# A minibinder for the Yersinia CHAT domain-containing protein

The target is the CHAT domain-containing protein from Yersinia; the sequence shown may be one domain of it.

Target sequence: MKELVLHCRDSYIFKEKTPIGTELTISCHGEFDFHNNIFISKVAIIGNRFRRAGDLANFIRSAPVANIRRIHLAFCHSADFYLGSIAAELSRIIANTYVVGYAGSVTTGFLQEDANDLFSKHGHGPEYNRDLNEYFRVFKHDEPQNNTFDVQYHKIEFLNGSIKSQTNQIVTEYSHIYRANSRYHQL

Starting binder sequence, a 67-residue minibinder: MKLFNADVEIESASGIIENYNLLISAEDEEKALAILQWAIPGLKSGDPQPDKAIVRYTMRELTKEDL

Folding the sequences together gives this model.
């Protein structure tokens, strides 16, 4: 069960106890800068921009969260180019730690107001965290005309720079639901 | 575990002001401040910022009455 660490605007950081250790989830906006041929990951925490895996590794290593064994990069383009991705490189820098990323565009439908509503309903505790987990979801962002891969919702798990597992999922007709429901916001 | 609300103001050297509101989950205020300082590098003393921004903040614990 994911527990909130922090939330700012469209960005969330969660921790979760797992059998192997702590999973850290970073949900934010990700983009690829074609002009510089570099990846830019924005955590919406006050202009923090992680252009390279090394910067992201320094941020994660300084986190006040113990025993991180899995890192979930819940943002667009975190696994683009697979073994050449920021997720793969991060898994090489932070040894013996799983890194999960996504090829293509992904989205989530969780806002500041949702967190406030859950707190108002339950207070802080297990019920708050349970409902927060049910509300936080990762979906394919539907851009069919811009799809350069058959699998835009492609979740990939890396360990020490190697692919350990992956899922290929083609999601149909999601864009009209996203546009009609403000809870689904592009990551 | 407790929930904190932090209001952060960042003033750049050019005078541009940005405001952020953060929700932070921590056991106590000391741990909440450690998370805030992790999230906002300029809050730690002694470390120079590339743009020499001034960072001001307030933080308080939320109760059900606040929401």
């Amino acid at each position: 069960m994911k527990e909130l660490v922090l939330h700012c605007r469209d960005s969330y950081i969660f921790k979760e106890k797992t059998p192997i250790g702590t999973e850290l989830t970073i949900s934010c906006h990700g983009e690829f800068d074609f002009h510089n041929n570099i990846f830019i990951s924005k955590v919406a925490i006050i202009g923090n921009r992680f252009r390279r895996a090394g910067d992201l590794a320094n941020f994660i290593r300084s986190a006040p969260v113990a025993n991180i064994r899995r890192i979930h990069l819940a943002f667009c383009h975190s696994a683009d180019f697979y073994l050449g991705s920021i997720a793969a490189e991060l898994s090489r820098i932070i040894a013996n730690t799983y890194v999960v990323g996504y090829a293509g565009s992904v989205t989530t439908g969780f806002l500041q107001e949702d967190a406030n509503d859950l707190f108002s309903k339950h207070g802080h505790g297990p019920e708050y965290n349970r409902d927060l987990n049910e509300y936080f979801r990762v979906f394919k962002h539907d851009e069919p005309q811009n799809n350069t891969f058959d699998v835009q919702y492609h979740k990939i798990e890396f360990l020490n720079g190697s692919i350990k597992s992956q899922t290929n999922q083609i999601v149909t007709e999601y864009s009209h639901i996203y546009r009609a429901n403000s809870r689904y916001h592009q990551l | 575990m407790k929930l904190f609300n932090a209001d952060v103001e960042i003033e750049s050297a050019s005078g541009i002001i940005e405001n952020y509101n953060l929700l932070i989950s921590a056991e106590d205020e000391e741990k909440a401040l450690a998370i805030l300082q992790w999230a906002i590098p300029g809050l730690k003393s002694g470390d120079p910022q590339p743009d020499k921004a001034i960072v001001r903040y307030t933080m308080r614990e939320l109760t059900k009455e606040d929401l």

The structures and binding effects described here are all computed predictions; none has been measured.

## Binder strand 2, facing the target's Cys8 and Arg9

Once the V8I/Y20L variant is considered, binding is expected to decrease relative to the starting design. Both positions lie on strands, Val8 on strand 1 and Tyr20 on strand 2. Tyr20 packs against the target's Cys8, Arg9 and Ile46, whereas Leu20 keeps only Cys8. Residue 8 has no steady target contact before or after. Leucine probably falls short because it is smaller than tyrosine and has no polar group to offer near Arg9, though V8I came with it. The starting design stays the best design so far.

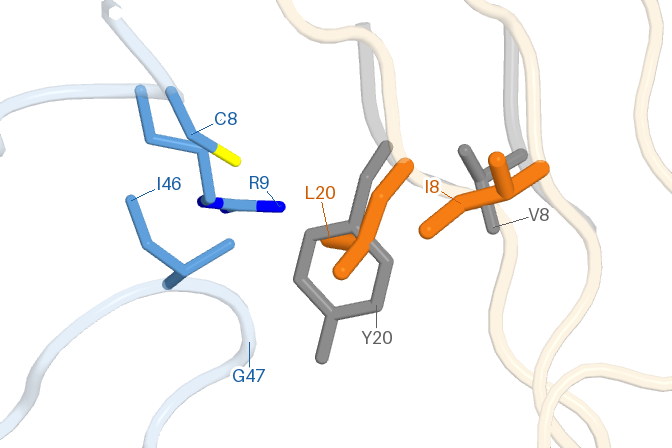
Close-up of Y20L and V8I near the target's Cys8, Arg9 and Ile46, with the old side chains in gray, the new ones in orange and the target's residues in blue. Each close-up shows one of several predicted models, with close polar atoms joined by dashes; some don't hold up in repeat predictions, and the text doesn't count them.

It is the L22R/L67K variant whose binding is assessed next, and that binding is predicted to be far weaker than that of the best design so far. Leu22, on strand 2, packs on the target's Cys8; Leu67, at the C-terminal end, packs on the target's Phe119 and Ser120. With both changed, the model no longer places the binder reliably, so the new contacts cannot be read. Putting positive charges where nonpolar side chains sat is a likely cause, but the two changes cannot be separated. The starting design is kept.

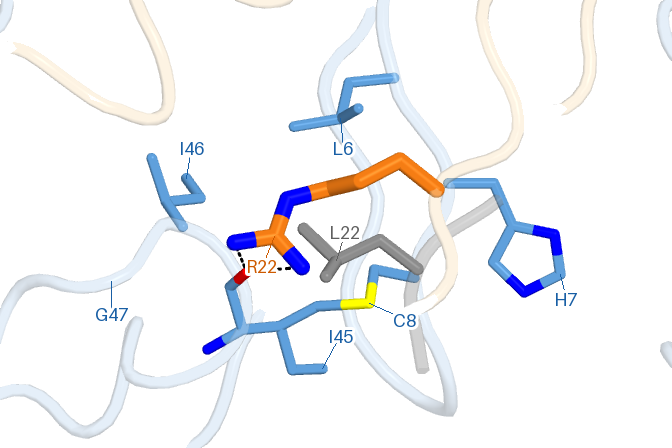
Close-up of L22R beside the target's Leu6, His7, Cys8 and Ile46.

Scored: N19W/Y20D, neighbors on strand 2. Predicted verdict: neutral. Asn19 gives a backbone hydrogen bond to the target's Arg9, and Trp19 is left with only a marginal contact there. Tyr20's packing on Cys8, Arg9 and Ile46 goes too, but Asp20 forms salt bridges with the target's Arg9 and Arg49. The new attraction between opposite charges may offset what is lost. With no predicted gain, the variant is not carried forward.

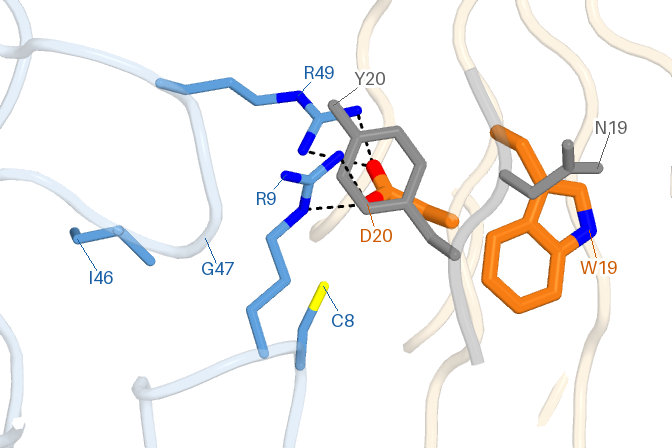
Close-up of Y20D and N19W near the target's Cys8, Arg9, Ile46 and Arg49.

## Binder helix 1 at Val5, and strand 2 at Leu4

The I35M variant is predicted to bind far less strongly than the best design so far. Ile35 sits on helix 1 and packs on the target's Val5, Leu6 and Pro64. With methionine there, the predicted placement of the binder becomes unreliable, and no replacement contacts can be trusted. Both side chains are nonpolar, so loss of greasy character is not the answer, and the contacts do not explain the size of the drop. Ile35 stays.

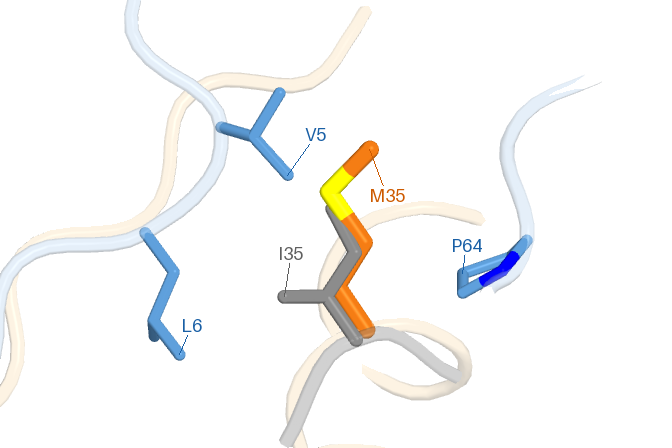
Close-up of I35M against the target's Val5, Leu6 and Pro64.

The S25V change is predicted to hurt binding. On strand 2, the Ser25 side chain hydrogen-bonds to the backbone of the target's Leu4 and packs on that residue, while its backbone pairs with the target's Val5. Val25 keeps the pairing and the Leu4 packing and adds contact with the target's His124, but it loses the side-chain hydrogen bond. Elsewhere, the binder's Leu3 loses His124 and Ile35 loses Pro64. A nonpolar valine cannot replace serine's hydrogen bond, which probably accounts for part of the loss. Serine is retained.

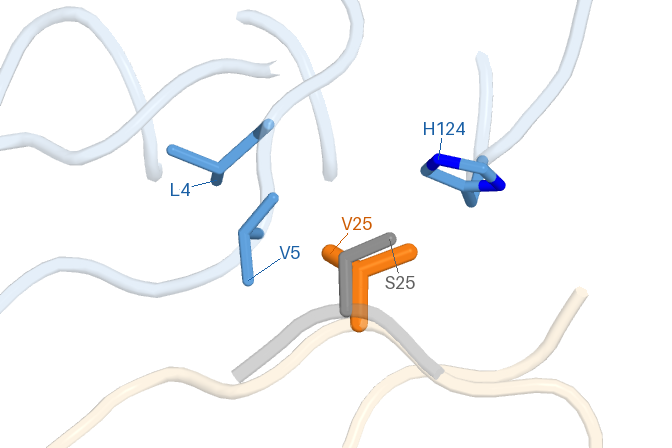
Close-up of S25V beside the target's Leu4, Val5 and His124.

## From helix 1 across strand 2 to the C-terminal loop

Once the A39M/K64Q variant is considered, binding is expected to increase relative to the best design so far. Ala39, on helix 1, packs on the target's Ile45 and gives a backbone hydrogen bond to Asn48. Met39 gives up both and packs instead on the target's Leu6, Ile46 and Phe59. In the C-terminal loop, residue 64 packs on the target's Gly123 before and after, while Ile35 loses Pro64. The longer nonpolar side chain at 39 probably helps by covering more nonpolar surface, though its effect is not separated from that of K64Q. Both changes are carried forward as the new best design.

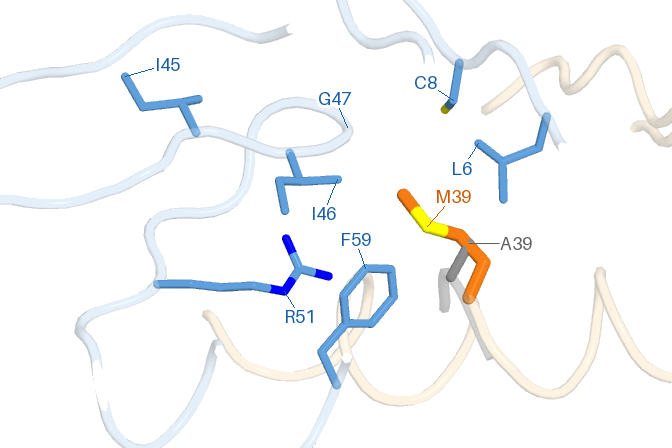
Close-up of A39M over the target's Leu6, Ile46 and Phe59.

It is the Y20S variant, built on that new best, whose binding is assessed here, and that binding is predicted to be weaker. Tyr20 now packs on the target's Cys8 and Arg9; Ser20 packs only on Ile46. Asn19 also loses its backbone hydrogen bond to Arg9. Val8 picks up Ile46, and Met39 regains both Ile45 and a backbone hydrogen bond to Asn48, yet the prediction still falls. Serine is probably too small to replace tyrosine's packing. Tyr20 remains.

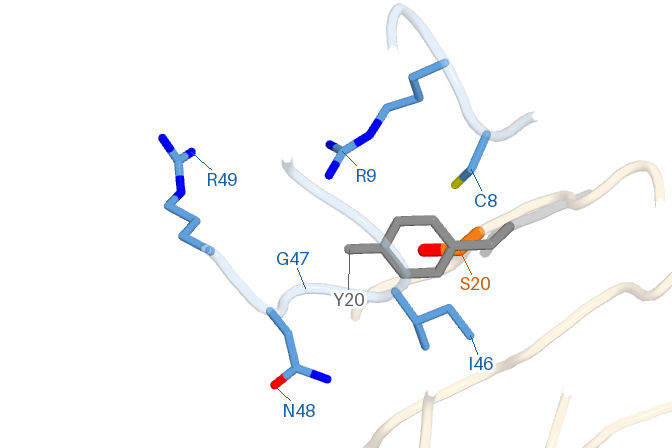
Close-up of Y20S near the target's Cys8, Arg9 and Ile46.

Scored: S25M, on strand 2. Predicted verdict: loss. The backbone pairing with the target's Val5 survives, but the side-chain hydrogen bond to Leu4's backbone and the packing on Leu4 both go. Met25 packs instead on the target's His124 and Tyr128, and Tyr20 gains Ile46. As with valine, the added nonpolar contact apparently does not repay serine's lost hydrogen bond. The best design so far is unchanged.

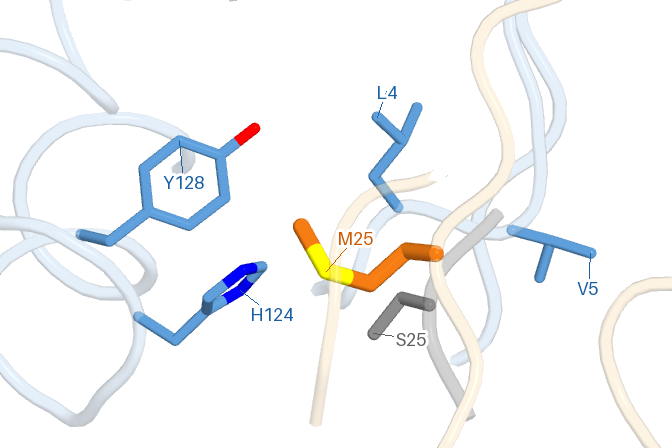
Close-up of S25M with the target's Leu4, Val5, His124 and Tyr128.

The I35N variant is predicted to bind less strongly than the best design so far. Ile35 packs on the target's Val5 and Leu6 from helix 1. Asn35 only grazes Val5, Leu6 and Pro64. A polar side chain is a poor match for this nonpolar patch, which probably explains the loss. Isoleucine stays in place.

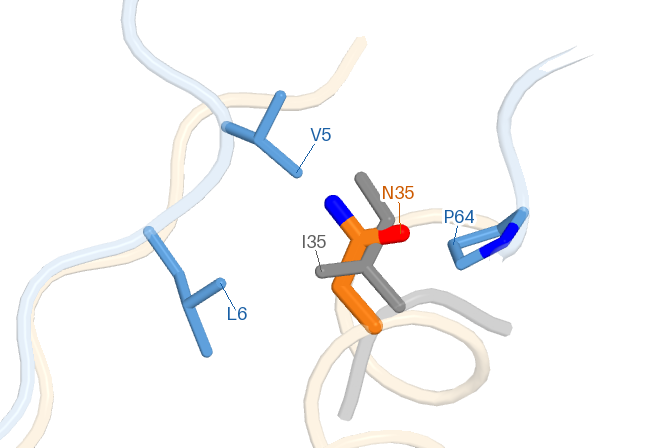
Close-up of I35N against the target's Val5, Leu6 and Pro64.

The S25V/L67F change is predicted to hurt binding. Val25 again packs on the target's Leu4 and His124 and keeps the backbone pairing with Val5, but lacks serine's side-chain hydrogen bond. In the C-terminal loop, Leu67 packs on the target's Phe119 and Ser120, and Phe67 keeps only Phe119. Tyr20 gains Ile46. The missing hydrogen bond is again a plausible cause, since S25V alone was also predicted to be worse, but the share due to L67F is unknown. Neither change is kept.

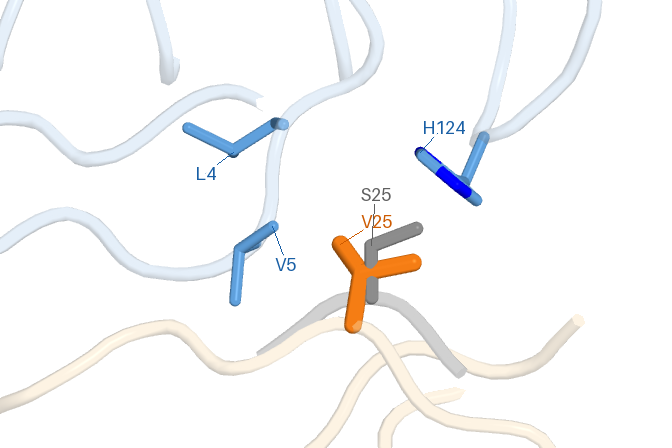
Close-up of S25V, from the variant that also carries L67F, beside the target's Leu4, Val5 and His124.

## The end of helix 1, near the target's Asn48 and Arg51

Once the G42F variant is considered, binding is expected to increase relative to the best design so far. Gly42, late in helix 1, has only slight contact with the target's Arg49 and Arg51. Phe42 packs on the target's Ile45, Asn48, Arg51 and Phe59, and its backbone hydrogen-bonds to Arg51. Met1 gains a backbone hydrogen bond to the target's His124, and Tyr20 gains packing on Ile46 and a hydrogen bond to Asn48. In exchange, Ile35 and Trp38 lose Leu6, and Met39 loses Ile46. A large aromatic side chain probably fills space that glycine leaves open. G42F joins A39M/K64Q in the new best design.

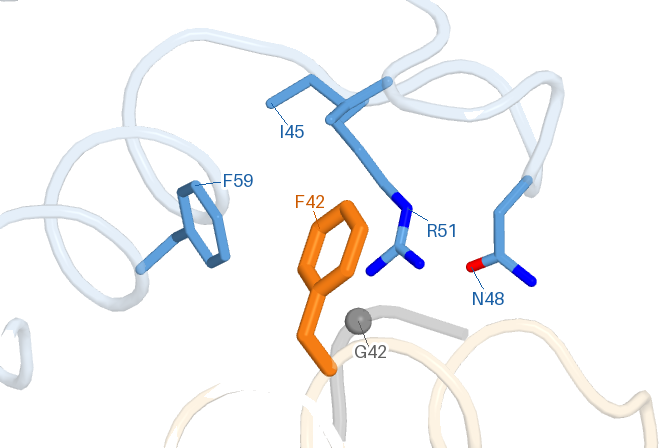
Close-up of G42F among the target's Ile45, Asn48, Arg51 and Phe59.

It is the I35E/L43F variant whose binding is assessed here, and that binding is predicted to be far weaker than that of the best design so far. Both changes are on helix 1. Ile35 now packs on the target's Val5, while Glu35 makes only marginal contact with Val5, Leu6 and Pro64. Leu43 loses its packing on and backbone hydrogen bond to Asn48, and Phe43 packs on Ile46 instead. The binder's Glu18 trades its salt bridge with Arg9 for one with Arg49, Tyr20 loses its hydrogen bond to Asn48, and Leu23 loses Phe119. A charged group against a nonpolar patch is a likely contributor, but the two changes cannot be told apart. Neither is retained.

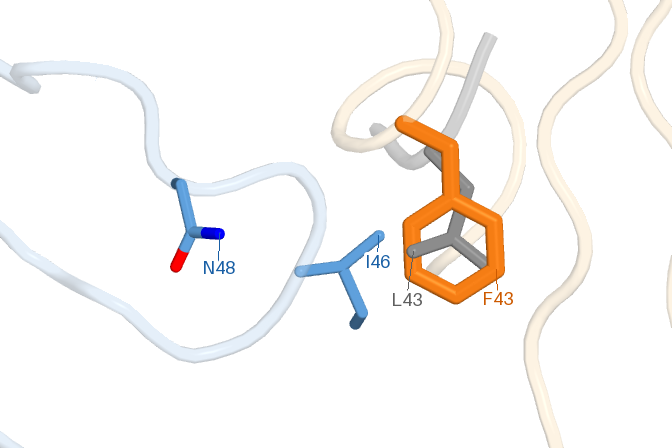
Close-up of L43F near the target's Ile46 and Asn48.

Scored: G46H/L67T. Predicted verdict: loss. Gly46, at the end of helix 1, barely meets the target's Asn48, Arg49 and Arg51. The His46 side chain hydrogen-bonds to the backbone of the target's Ile46 and to Arg51, and packs on Arg49. In the C-terminal loop, Thr67 keeps Phe119 but exchanges Gly123 for Ser120. Met1's backbone hydrogen bond to His124, Tyr20's hydrogen bond to Asn48 and Leu23's packing on Phe119 all disappear. These losses may outweigh histidine's new contacts, but which change causes them is unclear. The best design so far stands.

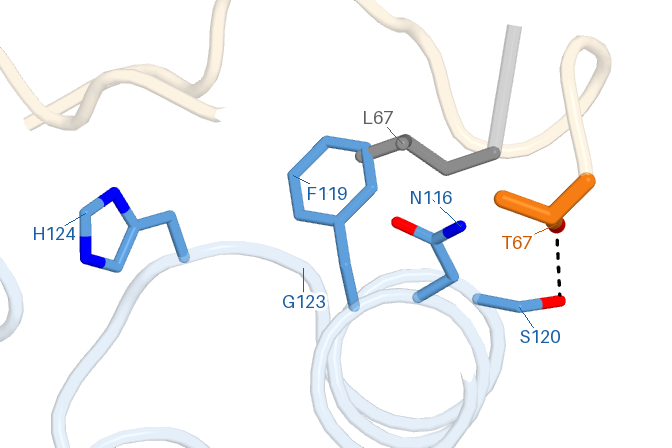
Close-up of L67T near the target's Phe119, Ser120 and Gly123.

## The C-terminal loop and strand 2, near the target's Phe119

The L67W variant is predicted to bind about as strongly as the best design so far. Leu67 packs on the target's Phe119 and Gly123; Trp67 keeps Phe119 and loses Gly123. Ser25 gains a hydrogen bond to the target's His124, while Leu23 loses Phe119. Tryptophan is also large and largely nonpolar, which probably lets it stand in for leucine against Phe119. With no predicted gain, Leu67 is kept.

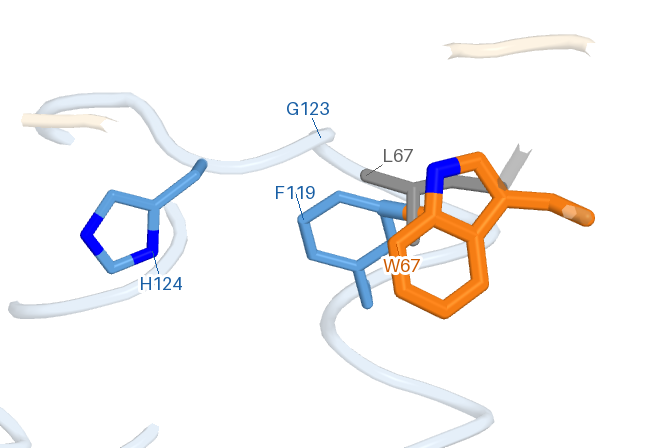
Close-up of L67W beside the target's Phe119, Gly123 and His124.

The S25T/F42G change is predicted to hurt binding, and by a large margin. Thr25 keeps the side-chain hydrogen bond to Leu4's backbone and the backbone pairing with Val5, but packs on the target's His124 rather than Leu4. Gly42 has no steady target contact, so all of Phe42's contacts vanish. Glu18 loses its salt bridge with Arg9, Leu22 loses Leu6 and Ala34 loses Pro64. Ile35 and Trp38 regain Leu6, and Gln64 hydrogen-bonds to the backbone of Lys121. Losing the large aromatic side chain is the likelier cause, in line with the gain predicted for G42F, but threonine's effect is not isolated. Ser25 and Phe42 remain.

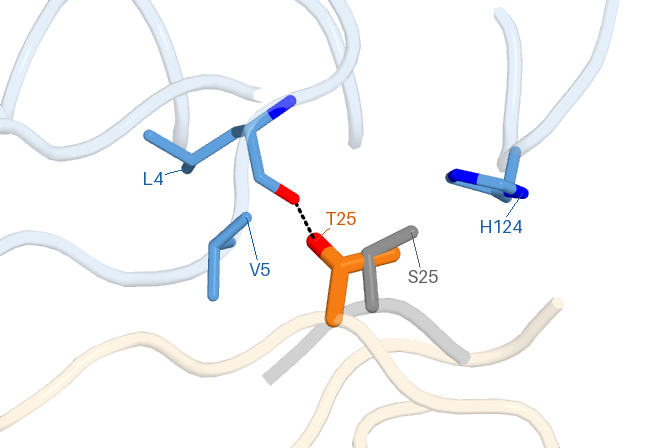
Close-up of S25T with the target's Leu4, Val5 and His124.

Once the N21L/L23D variant is considered, binding is expected to stay level with the best design so far. Both residues are on strand 2. Residue 21 makes only slight contact with the target's His7 and Cys8, as asparagine or as leucine. Asp23 keeps the backbone pairing with His7 and the packing on it, adds a hydrogen bond to His7, and loses Phe119. The polar gain may balance the nonpolar loss. Neither change is carried forward.

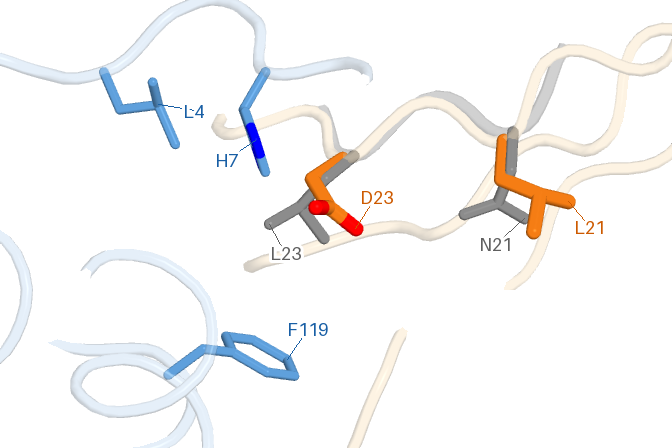
Close-up of L23D and N21L near the target's Leu4, His7 and Phe119.

The overall best design is therefore the start plus A39M, K64Q and G42F, and its predicted binding is far stronger than that of the start.

Final binder sequence: MKLFNADVEIESASGIIENYNLLISAEDEEKALAILQWMIPFLKSGDPQPDKAIVRYTMRELTQEDL

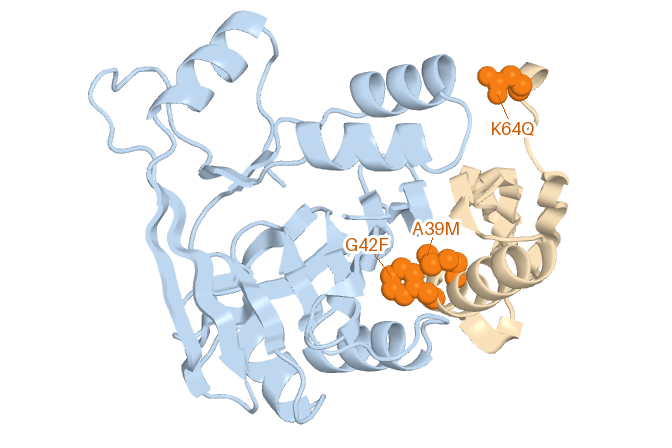
The whole final complex, with the target in pale blue, the binder in pale orange and the side chains that differ from the start as orange spheres.

## What this target wants from a binder

The predictions favor a helix 1 that covers the target's nonpolar surface. Position 42 wants a large aromatic side chain: phenylalanine reaches Ile45, Asn48, Arg51 and Phe59, and glycine does not. Position 39 appears to suit a long nonpolar side chain such as methionine, with the reservation that it was tested only alongside K64Q. Position 35 favors isoleucine, facing Val5. Asparagine is predicted to be worse there, methionine far worse, and glutamate also far worse, though only in company with L43F. Trp38 spans Ile13, Phe59, Ser62, Ala63 and Pro64 in the final model; it was never varied, so its importance is inferred from contacts alone.

On strand 2, position 25 favors a small side chain that can hydrogen-bond to Leu4's backbone. Valine and methionine lose that bond and are predicted to be worse; threonine keeps it, but its own effect is unresolved. Position 20 favors tyrosine, which packs near Cys8 and Arg9. Serine is predicted to be worse, as is leucine when paired with V8I. Aspartate, paired with N19W, holds level, so a negative charge facing Arg9 and Arg49 may be a workable alternative.

Near Phe119, position 67 accepts leucine or tryptophan about equally in the predictions. Lysine, phenylalanine and threonine were tried there only with other changes, so their separate effects remain open. The predictions favor avoiding positive charge at positions 22 and 67 together, polar or charged groups at 35, and any change at 25 that gives up the hydrogen bond for more nonpolar contact.